Designing a minibinder for a cyanobacterial signal peptidase

The target is an S26 family signal peptidase from Cyanobacteriota.

Target sequence: MGEQGEPFNKSIPKTGWSEYLQWFLGERRRFVVREMSMVPTLMPGDTVLAEMGAVVRLGDIAIASHPTKPDVLLIKRVQEIFYDGGVYLISDNVKELSARDSRHFGVIHADQILGRVTSYLASASASEYSLH

Starting minibinder: MSPADREAARELVRRVRRLKRRFRRERGGEDPEDAASFAADLDRLMRLIRTGAMSMRRSRRTHRFVRGLIDGEDPFALFPEDFEYD

In silico complex, binder last:
Amino acid sequence: MGEQGEPFNKSIPKTGWSEYLQWFLGERRRFVVREMSMVPTLMPGDTVLAEMGAVVRLGDIAIASHPTKPDVLLIKRVQEIFYDGGVYLISDNVKELSARDSRHFGVIHADQILGRVTSYLASASASEYSLH
Amino acid sequence: MSPADREAARELVRRVRRLKRRFRRERGGEDPEDAASFAADLDRLMRLIRTGAMSMRRSRRTHRFVRGLIDGEDPFALFPEDFEYD
């Protein structure tokens, strides 16, 4: 039995065999982390698997549409969920001086929450994923 | 479905069943929830193969995926461009 994490910084498990198979079967979608906002929880170059359409809960890591940049996807921690389904998203990276999360753009509408991150795998390839 | 295709499907099912047994033996105690989910998903995969609900391309990908898992390969390395397929 492992130790539990904090409510806002729940660890996500490393991708297990079930997650690989579910991804292959179309039940998970694969994304590559490109930004520093979730350091140290997720590093640039990491692969995450997400369950699309899933209901998010406090402490989950969500995939969301950026509220003002429609082609941009966000990977952020769910800090608060409101009665209308709106979500307050926060970056895990405490060294991030310019907050690019709900501290700047406010609550994300429920329809902008696309999925829930279910597992991660650190990249074995350093050259393609070390630029961020 | 031709007799050759049916035999290929039966062979793939046998390989998936072998993967299921090997995984339970080698990894079943490490993470019981993952092990149970994996076993259920492999049963689902075997049903898809048996029903012939797979295209030729998907069948080849499934064979490659199962072979890779049996051989201990990283699934993400087997399909580096899968962003084009959900």
């Amino acid at each position: 039995m492992g130790e539990q994490g904090e409510p806002f910084n729940k660890s996500i498990p490393k991708t297990g065999w079930s997650e690989y198979l579910q991804w292959f079967l179309g039940e998970r979608r694969r994304f590559v982390v490109r930004e520093m906002s979730m350091v140290p929880t997720l590093m640039p170059g990491d692969t995450v698997l997400a369950e699309m359409g899933a209901v998010v809960r406090l402490g989950d890591i969500a995939i969301a549409s950026h509220p003002t940049k429609p082609d941009v996807l966000l990977i952020k921690r769910v800090q608060e969920i409101f009665y209308d389904g709106g979500v307050y998203l926060i970056s895990d990276n405490v060294k991030e001086l310019s907050a690019r999360d709900s501290r700047h753009f406010g609550v994300i509408h429920a329809d902008q929450i696309l999925g829930r991150v279910t597992s991660y795998l650190a990249s074995a390839s350093a050259s393609e994923y070390s630029l961020h | 479905m031709s007799p050759a295709d049916r035999e290929a499907a039966r062979e793939l099912v046998r390989r998936v069943r072998r993967l299921k047994r090997r995984f339970r033996r080698e990894r079943g105690g490490e993470d019981p929830e993952d092990a149970a989910s994996f076993a259920a998903d492999l049963d689902r995969l075997m049903r898809l193969i048996r029903t012939g609900a797979m295209s030729m391309r998907r069948s080849r990908r499934t064979h490659r995926f199962v072979r890779g898992l049996i051989d201990g390969e990283d699934p993400f390395a087997l399909f580096p461009e899968d962003f084009e397929y959900d």

All structures and binding outcomes described here are computed predictions rather than measurements.

Does the I70L mutant retain, exceed or fall short of the predicted binding of the starting design?

Prediction: It exceeds it. Position 70 lies in the binder's third helix, where neither isoleucine nor leucine makes lasting contact with the target, so the contacts do not explain the gain. This mutant becomes the reference, the best design so far, on which new mutants are built and against which they are judged.

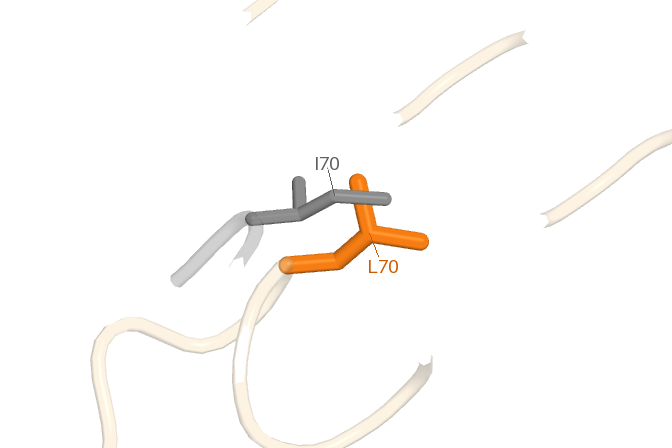
Close-up of I70L, with the old side chain gray and the new one orange; target residues, otherwise blue, are too distant to appear. Each close-up shows one of several predicted models, with close polar atoms joined by dashes; the text follows the consensus of the predictions, so the two can differ.

Is L69N expected to bind the target more tightly than the reference does?

Prediction: No, far less tightly. Leu69, in the binder's third helix, rests against target Trp17, and with asparagine there, no reliable bound arrangement emerges. A polar amide is probably a poor replacement for hydrocarbon against the indole ring. Leu69 stays.

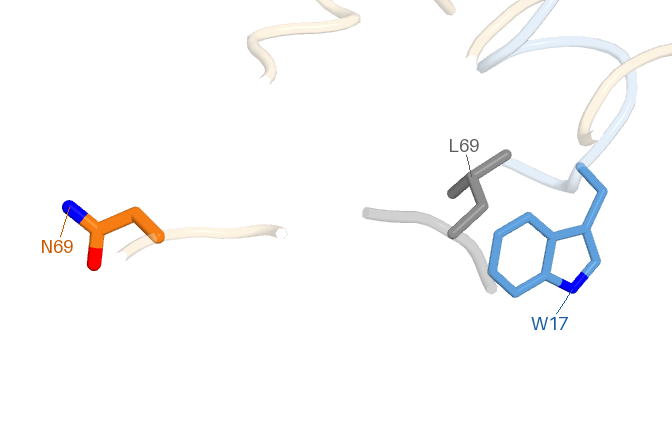
L69N beside target Trp17, with the mutant laid onto the reference pose.

F65R+F76L would impair recognition of the target. True?

Prediction: True, and severely. In the reference, Phe65 of the third helix touches target Leu21 and Phe24, while Phe76, in the binder's tail loop, meets target Tyr20, Trp23, Arg30, Thr47, Leu49 and Leu121. The mutant cannot be placed with confidence and is dropped. Putting a charge against hydrophobic side chains is a plausible cause, though the two substitutions are not separated here.

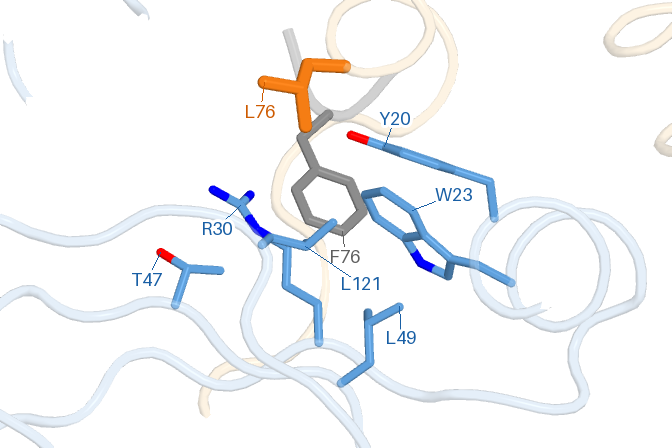
F76L among target Tyr20, Trp23, Arg30, Thr47, Leu49 and Leu121.

Is F65W likely to hurt the interaction?

Prediction: No, it probably stays about the same. Tryptophan covers target Leu21 and Phe24 as phenylalanine does, suggesting there is room for a larger ring. Elsewhere, binder Pro75 gains contact with target Trp17, and binder Arg44 loses a salt bridge to target Glu27. The reference keeps Phe65.

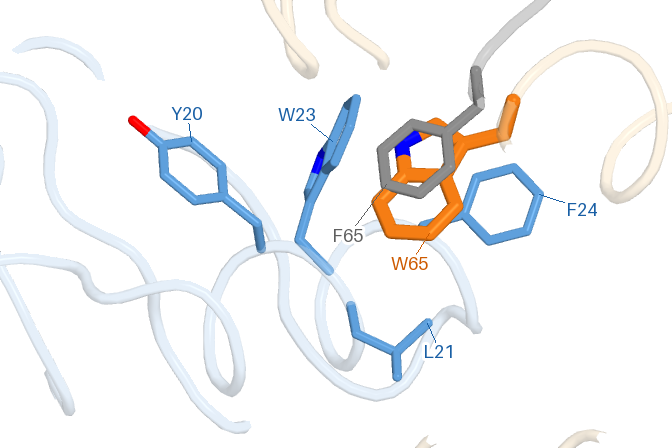
F65W with target Tyr20, Leu21, Trp23 and Phe24.

Does D41L+T51S match, exceed or fall short of the reference's modelled binding?

Prediction: It exceeds it. Both positions are in the binder's second helix. Asp41 touches target Leu21 and hydrogen-bonds to Gln22, whereas leucine lies against Ser18, Leu21 and Gln22. Binder Asp34 also gains a hydrogen bond to target Ser18. Position 51 has no stable contact either way, so better nonpolar packing at 41 is a reasonable guess, but the gain belongs to the pair. Both substitutions enter the reference.

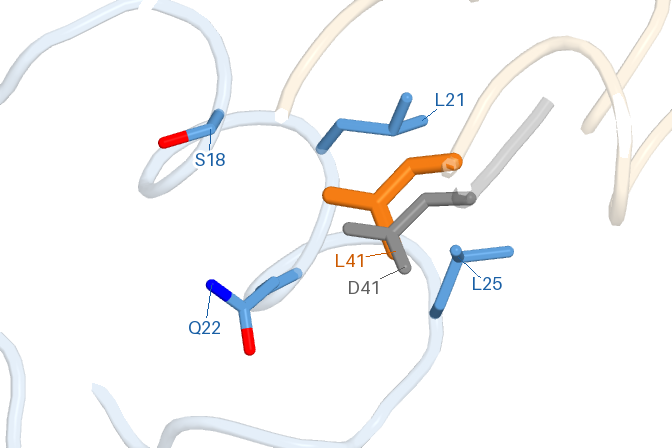
D41L with target Ser18, Leu21, Gln22 and Leu25.

Is R27H+S37D+S59G predicted to bind more tightly than the reference?

Prediction: Yes, far more tightly. The substituted positions reveal little: 27, in the first helix, still touches target Trp17; 37, in the second, still grazes target Ser18; and 59, in the third, still has no regular partner.

The binder does shift, however. Its Phe65 now also reaches target Tyr20 and Trp23, and its Val66 meets target Leu21. In the tail, Phe79 gives up a backbone hydrogen bond to target Arg30, and Phe83 leaves target Phe24. Closer seating of the third helix may explain the gain, though no single substitution can be credited. All three are carried forward.

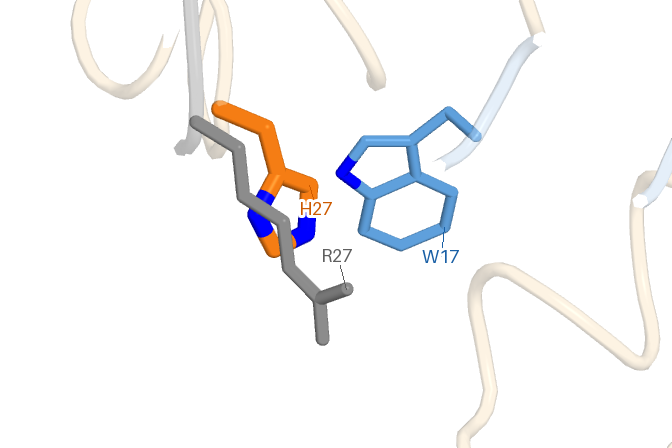
R27H next to target Trp17.

D37E+L69D would impair recognition of the target. True?

Prediction: True, recognition would suffer greatly. Binder Asp37 only brushes target Ser18, but Leu69 sits against target Trp17 and Tyr20, and the mutant has no dependable bound pose. Given L69N, the likely culprit is Asp69, whose charge would be costly to bury against aromatic rings. Neither substitution is kept.

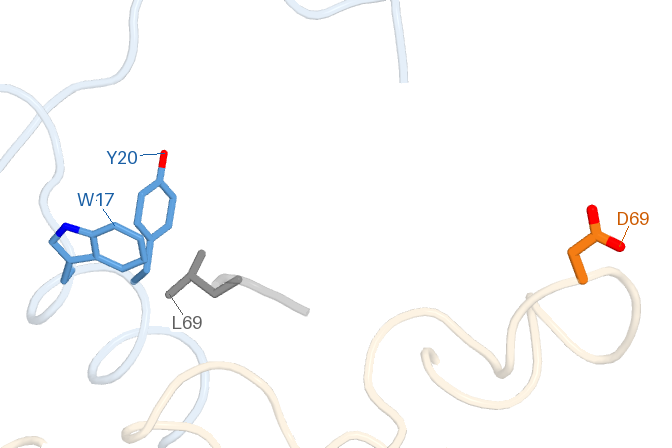
L69D near target Trp17 and Tyr20, with the mutant laid onto the reference pose.

Would you expect H27V+F83I+D86W to hurt the interaction?

Prediction: No, it should be much the same. Binder Val27 keeps the contact with target Trp17, while the tail gains new partners. Ile83 packs against target Arg30 and Val32, where phenylalanine only skimmed Arg30. Trp86, replacing an unengaged aspartate, meets target Phe31, Leu74 and Ile75 and forms backbone hydrogen bonds with Val32, Arg34 and Glu35. Binder Glu84 adds contacts too, including a salt bridge to target Arg29. Perhaps the cost of ordering a flexible tail cancels these gains. The reference is unchanged.

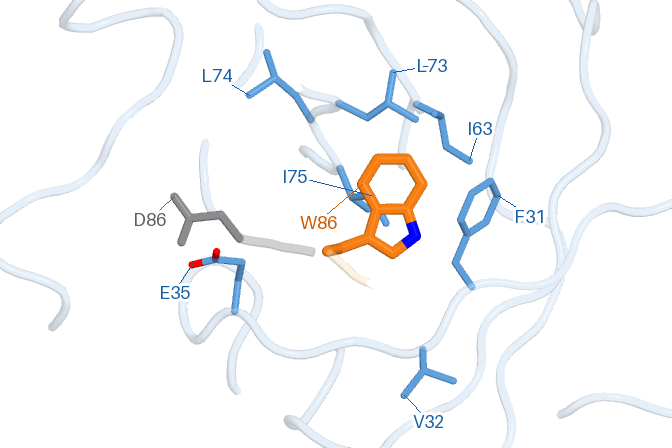
D86W near target Phe31, Val32, Glu35, Leu74 and Ile75, with the old binder laid onto the new pose.

Does F79M retain, exceed or fall short of the reference's predicted binding?

Prediction: It retains it. Phe79 in the binder's tail leans on target Phe24, while methionine finds no lasting partner. That ring contact therefore seems dispensable, but with nothing gained, Phe79 stays.

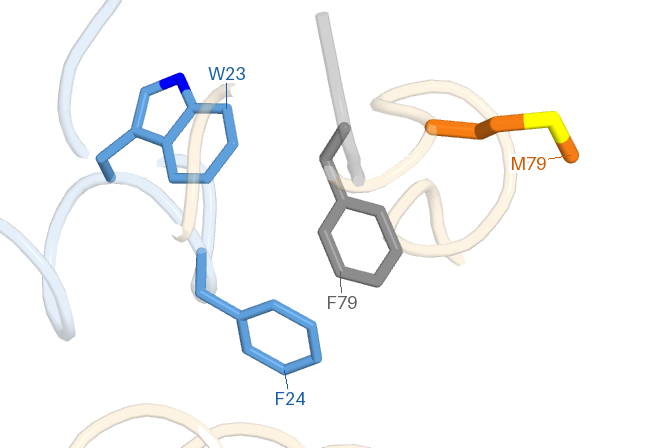
F79M with target Trp23 and Phe24.

Is F76L+F83W+Y85F expected to bind more tightly than the reference?

Prediction: No, about as tightly. Of the broad target patch under binder Phe76, leucine keeps only Trp23. The pose shifts, and binder Phe65 loses target Trp23. Further along the tail, two previously little-used positions engage: Trp83 with target Phe24, and Phe85 with target Trp23 and Arg30. These may compensate. The mutant is not adopted, but its tolerance of Leu76 points toward Arg65 as the main problem in F65R+F76L.

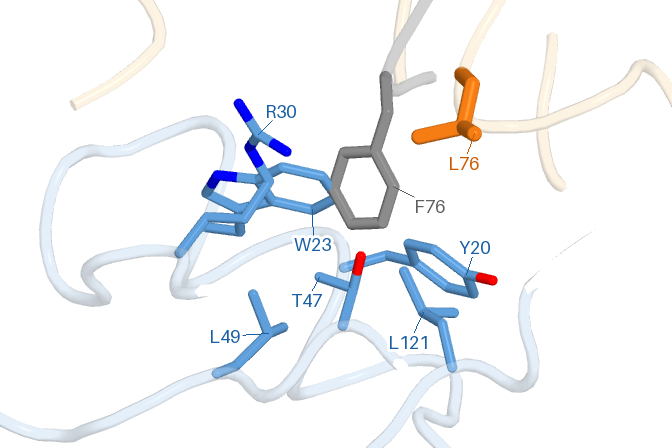
F76L with target Tyr20, Trp23, Arg30, Thr47, Leu49 and Leu121.

H27F+D86N would impair recognition of the target. True?

Prediction: Not true; recognition holds steady. Phenylalanine at binder position 27 touches target Trp17 as histidine does, and Asn86 merely brushes target Leu73, where aspartate had no stable contact. Position 27 appears to accept quite different side chains. The reference stands.

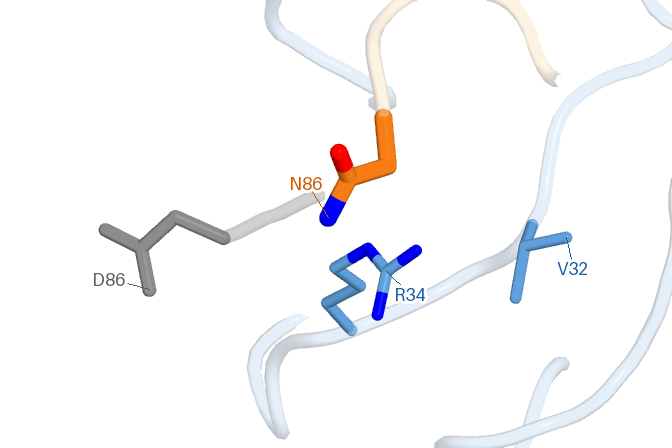
D86N near target Val32 and Arg34, with the old binder laid onto the new pose.

Is V66I+E81Q likely to harm the interaction?

Prediction: No, it probably changes little. In the binder's third helix, isoleucine preserves valine's hydrophobic contact with target Leu21. In the tail, Gln81 reaches target Trp23 and Arg30, which glutamate did not. Added tail contacts again bring no clear benefit, and neither substitution is kept.

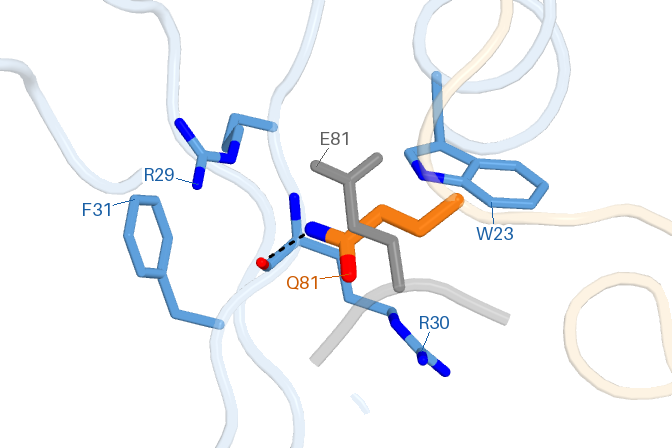
E81Q with target Trp23, Arg29, Arg30 and Phe31.

Does V66L+F76W+F79Y match, exceed or fall short of the reference's computed binding?

Prediction: It matches it. Binder Leu66 still meets target Leu21, and Trp76 covers phenylalanine's patch plus target Leu49. Tyr79 keeps target Phe24, adding Trp23 and a backbone hydrogen bond to Arg30. Meanwhile, binder Phe65 loses target Leu21. The larger side chains seem to fit without improving matters, so the reference remains.

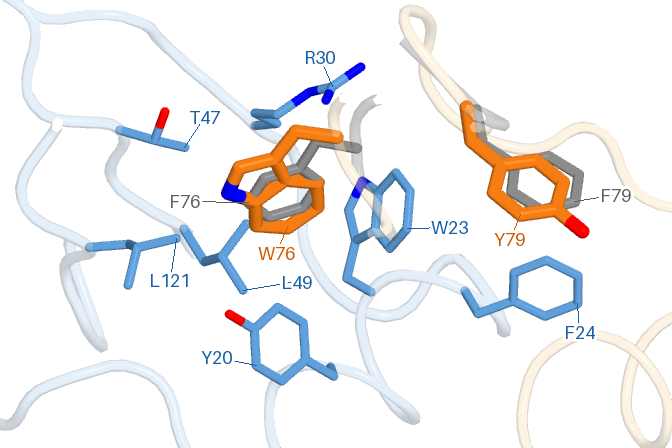
F76W+F79Y with target Tyr20, Trp23, Phe24, Arg30, Thr47, Leu49 and Leu121.

Is F76L+F83P+Y85F predicted to bind more tightly than the reference?

Prediction: No, roughly as tightly. This time binder Leu76 holds most of the patch, losing target Thr47 but hydrogen-bonding through its backbone to Arg30. Pro83 settles against target Trp23 and Phe24, Phe85 meets target Gly26, and binder Phe79 and Asp82 gain hydrogen bonds. The tail apparently has several comparable ways to lie on this surface. These substitutions are not carried forward.

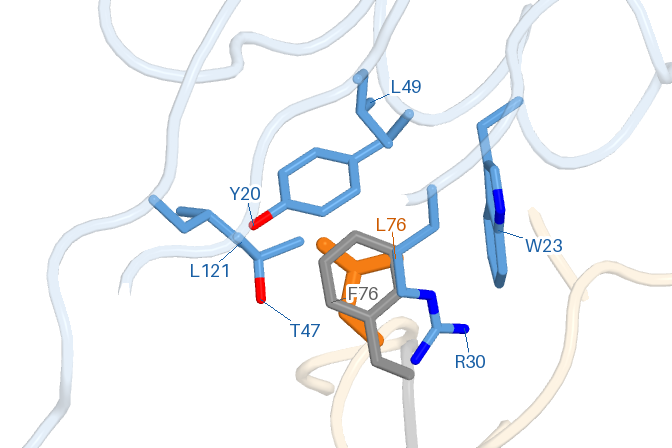
F76L beside target Tyr20, Trp23, Arg30, Thr47, Leu49 and Leu121.

D37Y+F65Y would impair recognition of the target. True?

Prediction: True, recognition would be impaired. Binder Tyr37 does more than aspartate, packing against target Ser18 and hydrogen-bonding to Gln22. But Tyr65 keeps only target Phe24, losing Tyr20, Leu21 and Trp23. Binder Asp34 also loses its packing against target Gly16 and Trp17, and target Phe24 trades binder Thr62 for Leu69. The added hydroxyl at 65 may suit this hydrophobic spot poorly, although Tyr37 could also be responsible. The pair is set aside.

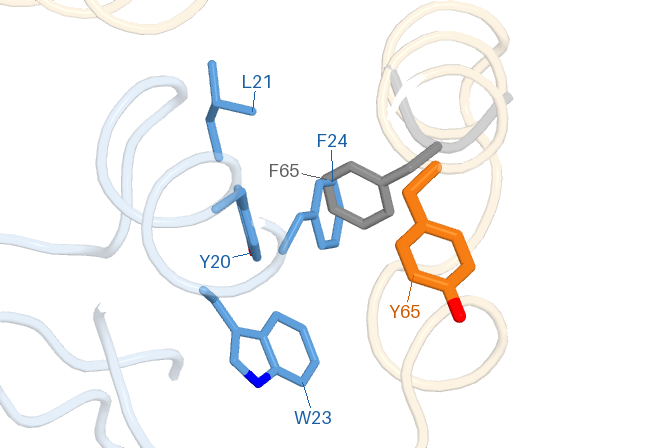
F65Y with target Tyr20, Leu21, Trp23 and Phe24.

Would you expect F23I+E30I to hurt the interaction?

Prediction: Yes, it likely hurts a great deal. Both positions are in the binder's first helix. Ile30 packs against target Trp17, which glutamate only grazed, but Ile23 loses phenylalanine's contact with that ring. The binder shifts, its His27 leaves Trp17, and its Asp34 loses both target Gly16 and a hydrogen bond to the Trp17 backbone. Binder Pro80 gains a backbone hydrogen bond to target Arg30, but disruption around Trp17 probably outweighs it. The mutant is discarded.

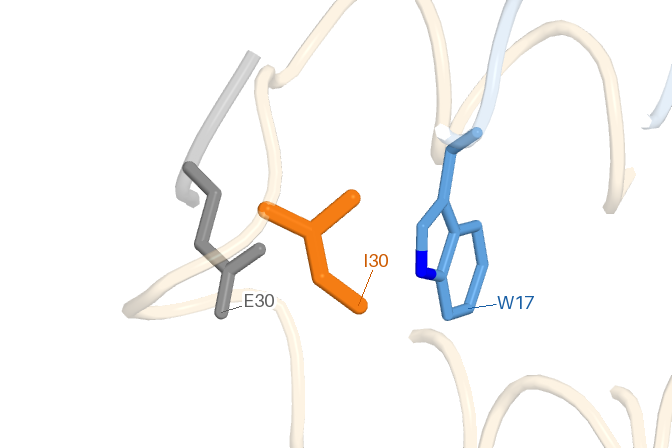
E30I beside target Trp17, with the old binder laid onto the new pose.

The best design overall is R27H+S37D+D41L+T51S+S59G+I70L. It is predicted to bind far better than the starting design, with a confidently modelled interface in which Leu70 now touches target Trp17.

Final sequence: MSPADREAARELVRRVRRLKRRFRREHGGEDPEDAADFAALLDRLMRLIRSGAMSMRRGRRTHRFVRGLLDGEDPFALFPEDFEYD

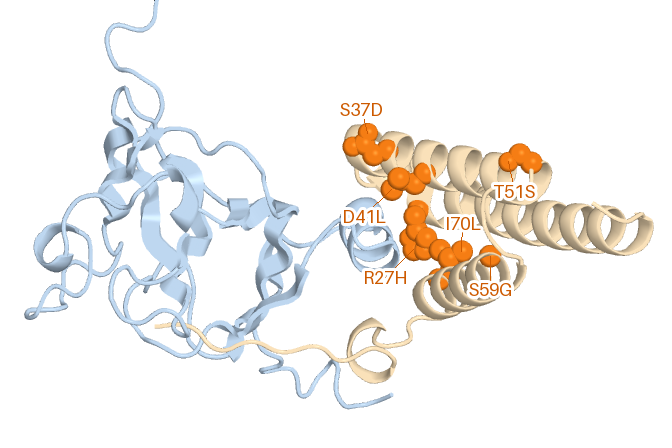
The whole final complex, with the target pale blue, the binder pale orange and side chains that differ from the start as orange spheres.

The predictions favor a binder that wraps hydrophobic side chains around the target helix bearing Trp17, Tyr20, Leu21 and Phe24. On the binder, that means aromatic Phe23 and Phe38 and aliphatic Leu69 around target Trp17, with Leu41 and an aliphatic residue at 66 against target Leu21. Position 65 favors phenylalanine or tryptophan against target Leu21 and Phe24. Binder Asp34 supplies a polar anchor, hydrogen-bonding to the backbone at the start of the target helix, although its role, like that of Phe38, is inferred from contacts alone.

There is more freedom at binder position 27 and in the tail. Position 76 accommodates phenylalanine, tryptophan or leucine in suitable combinations, and extra tail contacts bring no clear predicted gain. Above all, the predictions argue against a polar or charged residue at 69. With less certainty, because the substitutions come in pairs, they also disfavor arginine or tyrosine at 65 and the loss of the ring at 23.